The target is an AP2/ERF domain-containing protein.

Target sequence: MVNDAYAPELLRSLFLYDPVTGRLHHIANRRRVKAGSYADSTRRADGYRQVALRLDGKQYQLKAHRVAWILAHGAIPDGLQVDHINGIRDDNRLCNLRLVTQRENDQNRRKARGYSWNKGCSKWEAYIRVNGVRHHLGLFTTEAAARDAYLKAKARYHPSTPADLLQAA

Starting binder sequence: MKDIEIVKELIEVIRENFKDILSIEFEIKEEYVRIFIKIEKYPDGEPAVIAITFEKLREAKENGELKEYVNVLHNNFGFELIEQ

Folding the sequences together gives this model.
Amino acid sequence: MVNDAYAPELLRSLFLYDPVTGRLHHIANRRRVKAGSYADSTRRADGYRQVALRLDGKQYQLKAHRVAWILAHGAIPDGLQVDHINGIRDDNRLCNLRLVTQRENDQNRRKARGYSWNKGCSKWEAYIRVNGVRHHLGLFTTEAAARDAYLKAKARYHPSTPADLLQAA
Amino acid sequence: MKDIEIVKELIEVIRENFKDILSIEFEIKEEYVRIFIKIEKYPDGEPAVIAITFEKLREAKENGELKEYVNVLHNNFGFELIEQ
């Protein structure tokens, strides 16, 4: 049922994806909808952008980055998920999207994150492991600041990127 | 000198940067354009798709950002740049 809502031909009939801005637009005038207006303005509580459509009388809420990928590259291969390279969940520019295994996306990425809430300090802690040694990067008042510190350190110490998963462009 | 002239300019920027383009097809509507581009390297493959509203196309032109679509074709669709 939800997989039918991600059908590429259906999505092409409803949405336009600009890969430079990362935004989705409605392609036609419809009830309550102007052609050219943003289709992805709503953010979920977890930070992902979403789009809505109706199919067979049912309303579906879709993750915008999955729709974006499909409009640019076609169907998502079985066993793969669309992931944000910089970890910013509403940044759907095509250069920031990659395919990862679902297991890596759901299980190992959270544990591989280099930042977490430190209950003792009531702050976000950032850290990075280099050769099995944990390096403290700082304490931050926001999750975004801790994430930024981690990503900057990751680029310095671990320059490799899973961009190889996107070679089938 | 409207949106179609900017589309033409975008196509010229693309052609100036990639030499082995097999075909360019496009769908032009009142509010947007879709551009479908195939290269000789993948003649039977699905085309790369560049899609943009005319509002955003005008902004990209004004801001000198039309070349960003060349970057998308190169980095995300594997088009090979003409050696500079």

All structures and binding changes described here are computed predictions, and none has been confirmed by measurement.

## Candidate 1

The mutation is K to H at position 56, in the binder's second helix, where the lysine packs against target H25 and Y38 and hydrogen-bonds to Y38. Predicted affinity: a large improvement over the starting design.

H56 keeps both interactions with Y38 and trades H25 for target T21, while binder R34 loses its hydrogen bonds to the target backbone at R12 and F15. A compact ring may suit the surface beside Y38 better than a flexible, charged chain. This becomes the working design.

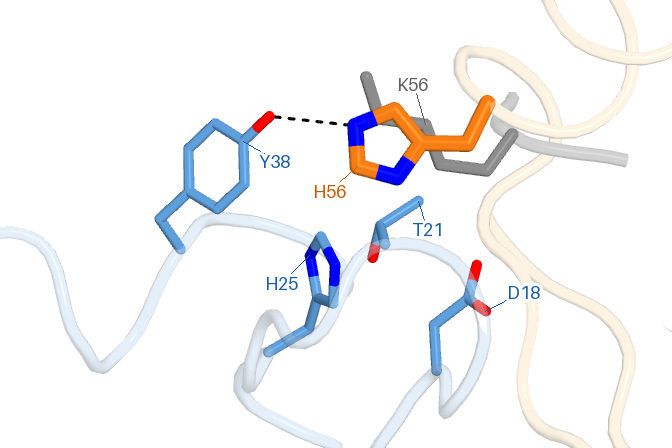
K to H at position 56 near target D18, T21, H25 and Y38, with the old side chain gray, the new one orange and target residues blue. In every panel, a dashed line is a polar contact in that particular model; the text follows the consensus of the predictions, so the two can differ.

## Candidate 2

The mutation is R to L at position 34, a second-strand residue that rests against target L16. If it is applied, binding is predicted to fall sharply.

The complex can no longer be modelled with confidence. Leucine could pack against L16 in principle, so arginine probably supplies more than a nonpolar surface.

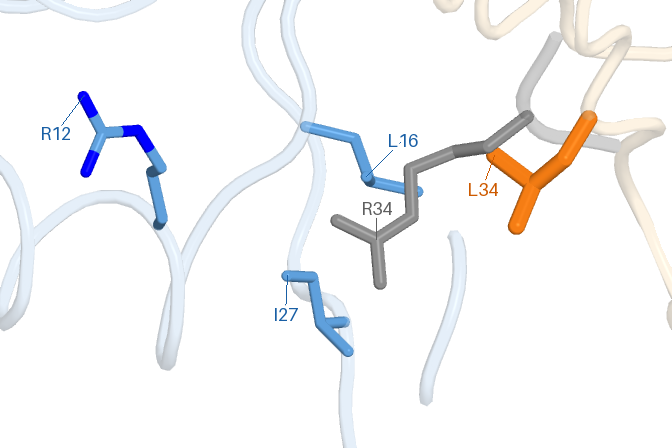
R to L at position 34, with target R12, L16 and I27.

## Candidate 3

The mutation is I to H at position 50, a third-strand residue with no consistent target contact. The variant is expected to lose much of its affinity.

No reliable binding arrangement emerges. A polar ring may fit poorly at a hydrophobic strand position, although the contacts offer no direct explanation.

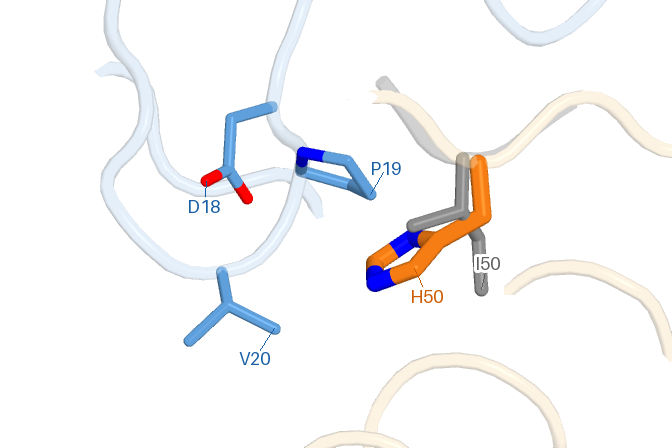
I to H at position 50, overlaid on the earlier pose, with target D18, P19 and V20.

## Candidate 4

The mutations are T to Y at position 53 and N to Y at position 76. T53, in the third strand, lies against target H25; N76, in the third helix, packs on target L94 and hydrogen-bonds to its backbone. Predicted affinity: a steep decline from the working design.

The binder's placement becomes uncertain. Either large ring could crowd a site occupied by a small polar residue.

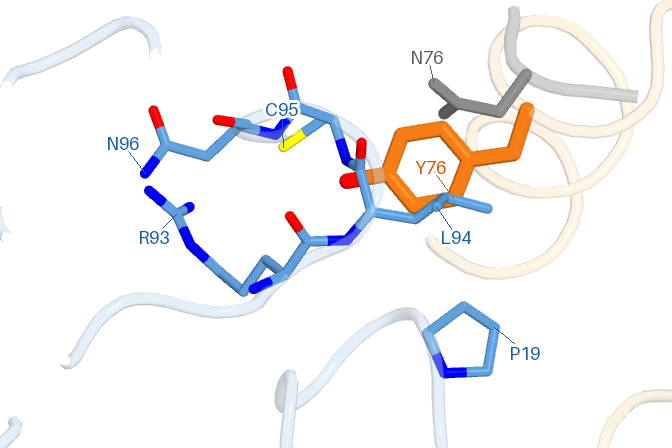
N to Y at position 76, overlaid on the earlier pose, with target P19 and R93 to N96.

## Candidate 5

The mutations are A to K at position 51 and T to F at position 53. A51, in the third strand, touches target L16 and forms a backbone hydrogen bond with target Y17, while T53 contacts target H25. With both applied, modelled binding drops substantially.

No dependable pose is found. Added bulk may hold the two strands apart, but the effects of the mutations cannot be separated.

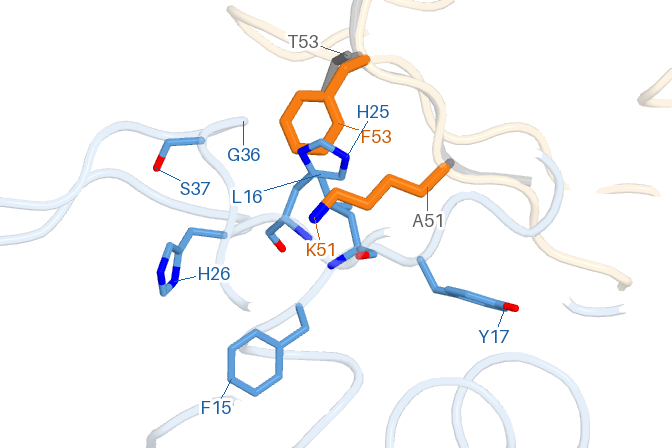
A to K at position 51 and T to F at position 53, overlaid on the earlier pose, near target L16, Y17 and H25.

## Candidate 6

The mutation is Y to M at position 32, in the second strand. The tyrosine covers target L16 and I27 and hydrogen-bonds to the I27 backbone. The variant is predicted to bind far more weakly.

The binder adopts a different pose, with M32 against target R156. The broad tyrosine ring probably helps anchor the original arrangement.

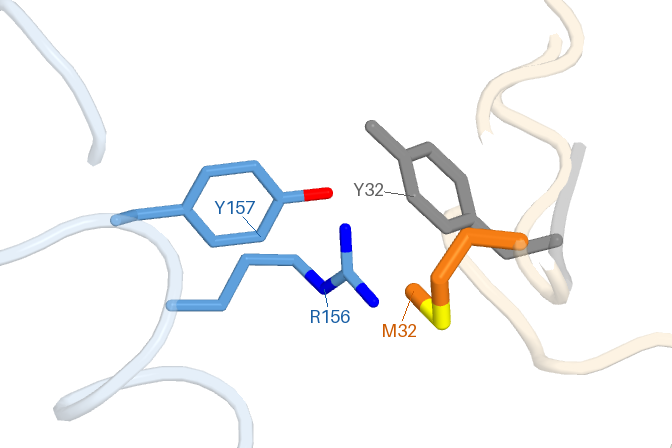
Y to M at position 32, with the old binder overlaid on the new pose beside target R156 and Y157.

## Candidate 7

The mutations are A to G at position 51, which contacts target L16 and Y17, and V to A at position 72, a third-helix residue packed against target P19. Predicted affinity: a decline from the working design.

G51 forms backbone hydrogen bonds with target Y17 and D18, and A72 touches target V20 instead of P19. Binder I50 reaches P19 and R34 regains its backbone bonds, but H56 loses Y38 and E68 loses V20. The binder may be shifting in a way that costs more than it gains.

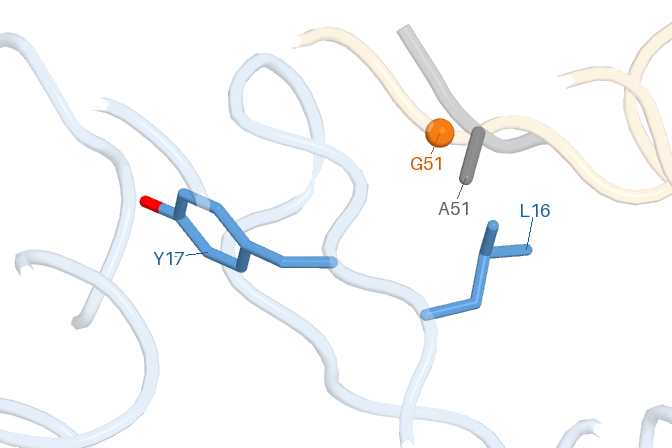
A to G at position 51, with target L16 and Y17.

## Candidate 8

The mutation is Y to F at position 69, in the third helix, where the tyrosine packs against target D18 and V20 and hydrogen-bonds to D18. If it is applied, binding is expected to weaken greatly.

The predicted pose becomes unreliable. Only a hydroxyl is removed, which suggests that its bond to the aspartate is important.

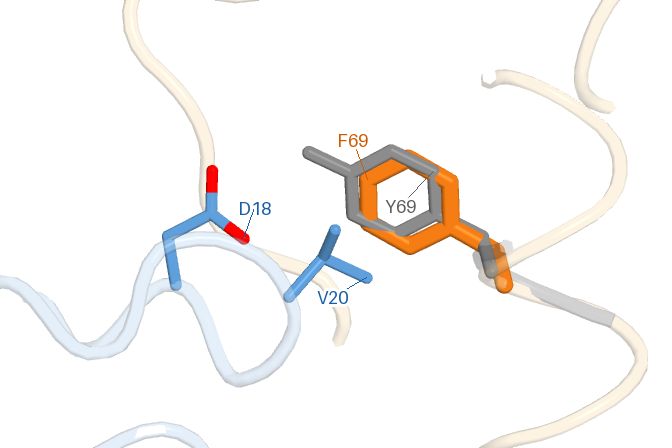
Y to F at position 69, overlaid on the earlier pose, with target D18 and V20.

## Candidate 9

The mutations are E to L at position 31, a loop residue touching target A35, and R to K at position 34, which contacts target L16. The variant is predicted to lose considerable affinity.

Both new residues keep the same partners, so the contacts leave the loss unexplained. Lysine retains the charge but may not replace arginine's broader hydrogen-bonding group; the loop mutation could also be responsible.

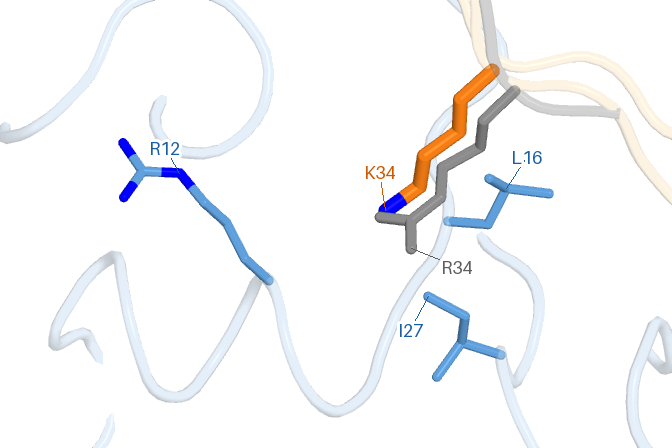
R to K at position 34, with target R12, L16 and I27.

## Candidate 10

The mutation is I to L at position 50, where the isoleucine has no lasting contact with the target. Predicted affinity: an improvement over the working design.

L50 packs against target P19. Leucine stays hydrophobic, unlike the histidine tried here, and its branch lies farther from the backbone, which may help it reach the proline ring. The mutation is carried forward.

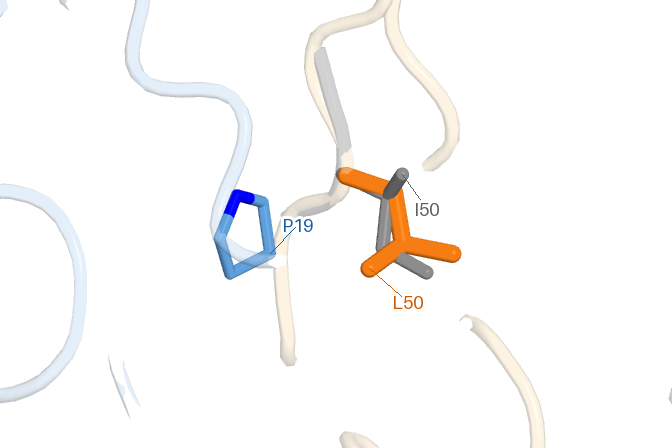
I to L at position 50, with target P19.

## Candidate 11

The mutations are A to L at position 51 and N to Q at position 76. A51 now touches target L16 and bonds to the backbone of target D18, while N76 packs against and bonds to target L94. With both applied, computed binding falls markedly.

The binder has no well-defined placement. Leucine may obstruct strand pairing, or the longer glutamine may misplace its amide.

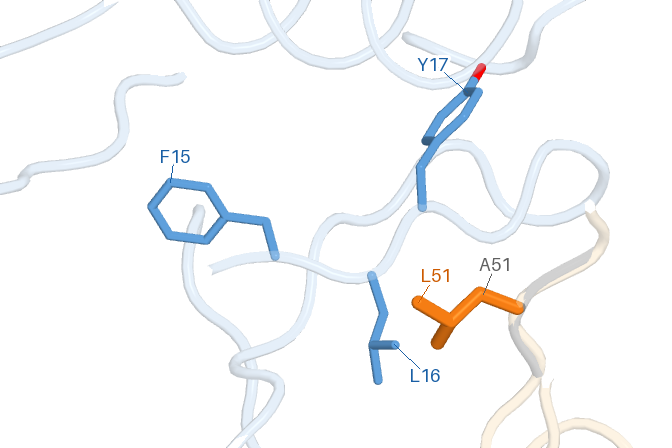
A to L at position 51, overlaid on the earlier pose, with target F15, L16 and Y17.

## Candidate 12

The mutations are E to P at position 46, a loop residue forming a salt bridge with target R12, and A to G at position 51, which contacts target L16 and D18. The variant is expected to gain affinity.

P46 makes no persistent contact, but G51 bonds to the backbones of both Y17 and D18. Binder R34 regains its bond to the R12 backbone, and T53 loses a contact with target G36. Glycine may let the strands approach more closely, and proline may stiffen the loop. Neither earns sole credit, particularly as G51 also appears in the weaker candidate 7. Both join the working design.

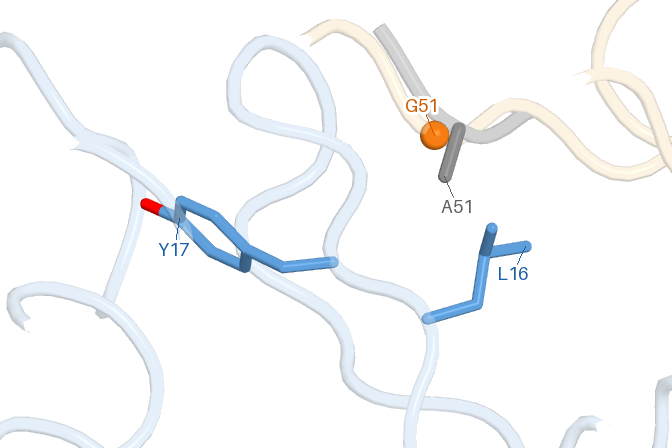
A to G at position 51, shown beside target L16 and Y17.

## Candidate 13

The mutation is I to H at position 52, a third-strand residue that only grazes target L16 and D18. Predicted affinity: a large decline from the working design.

H52 is equally peripheral, and binder R34 even adds a bond to the backbone of target F15. The contacts do not account for the result; the isoleucine may instead support the binder's own fold.

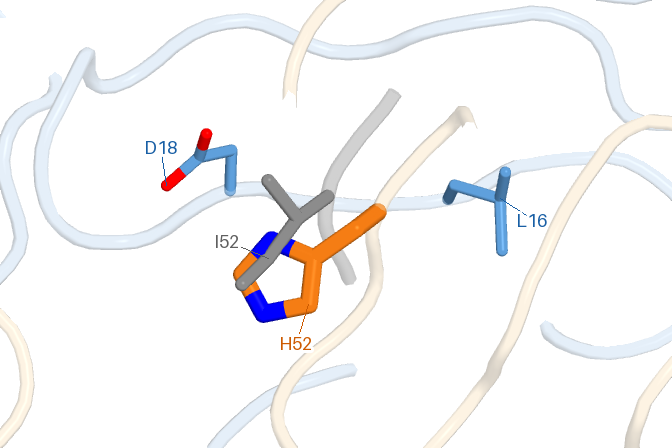
I to H at position 52, with target L16 and D18.

## Candidate 14

The mutations are Y to H at position 32, which covers target L16 and I27, and V to A at position 72, which now packs against target P19 and V20. If both are applied, predicted binding goes down sharply.

H32 keeps both partners and binder R34 gains the F15 backbone bond, but A72 loses P19 and only brushes V20. Reduced hydrophobic coverage at either site is a plausible cause.

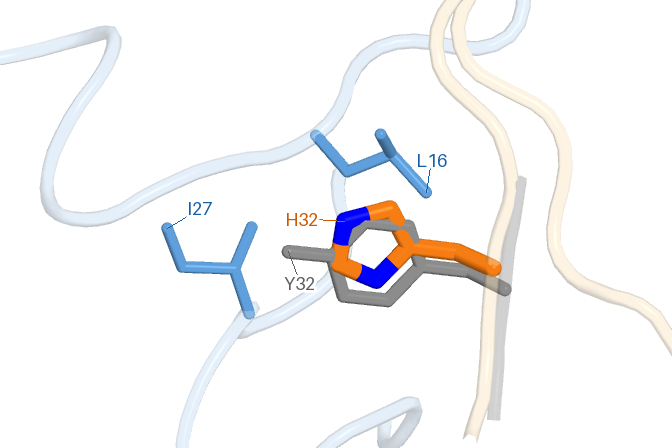
Y to H at position 32, with target L16 and I27.

## Candidate 15

The mutations are R to Q at position 34 and V to A at position 72. R34 touches target L16 and bonds to the R12 backbone, while V72 covers target P19 and V20. The variant is modelled as binding much less tightly.

Q34 keeps L16 but loses the hydrogen bond, and A72 scarcely reaches V20. Binder N76 also loses its bond to target L94, and F77 its contact with target H73, suggesting that the third helix loosens.

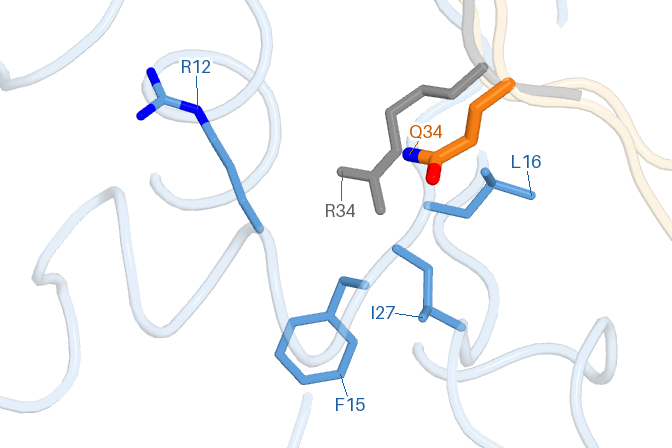
R to Q at position 34, with target R12, F15, L16 and I27.

## Candidate 16

The mutation is E to I at position 68, a third-helix residue lying against target V20. Predicted affinity: a pronounced decline from the working design.

I68 still touches V20 and binder R34 gains the F15 bond, but L50 loses target P19, and both G51 and Y69 lose their bonds to target D18. The branched side chain may displace the helix and disturb the neighbouring interface.

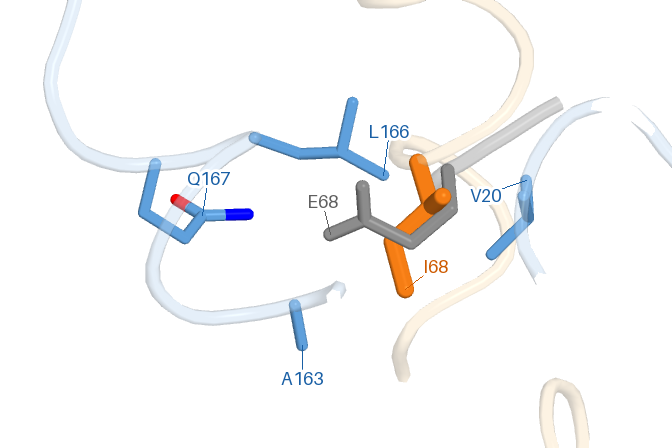
E to I at position 68, with target V20, A163, L166 and Q167.

## Final design and target preferences

The best design is candidate 12, which carries E to P at position 46, I to L at position 50, A to G at position 51 and K to H at position 56. Its interface is modelled confidently, and its predicted binding is far stronger than that of the starting design.

Final binder sequence: MKDIEIVKELIEVIRENFKDILSIEFEIKEEYVRIFIKIEKYPDGPPAVLGITFEHLREAKENGELKEYVNVLHNNFGFELIEQ

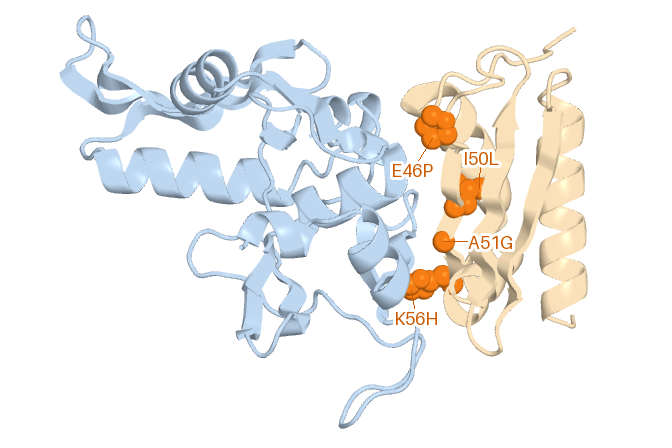
The final complex, with the target pale blue, the binder pale orange and side chains that differ from the start as orange spheres.

The predictions favor a binder that pairs a strand closely with target Y17 and D18, using a very small residue at position 51; glycine serves alongside P46. Around this pairing, they favor hydrophobic L50 and V72 against target P19, the Y69 hydroxyl toward target D18, and H56 beside target T21 and Y38. Aromatic Y32 and long, basic R34 cover target L16. Small polar T53 meets target H25, while N76 and F77, the latter never varied, engage the patch around target L94.

The predictions disfavor histidine at positions 50 and 52, isoleucine at 68, phenylalanine at 69, and every replacement tried at 32 and 34. Larger residues at 51, 53 and 76 and alanine at 72 also fare poorly, although these occur only in paired mutations.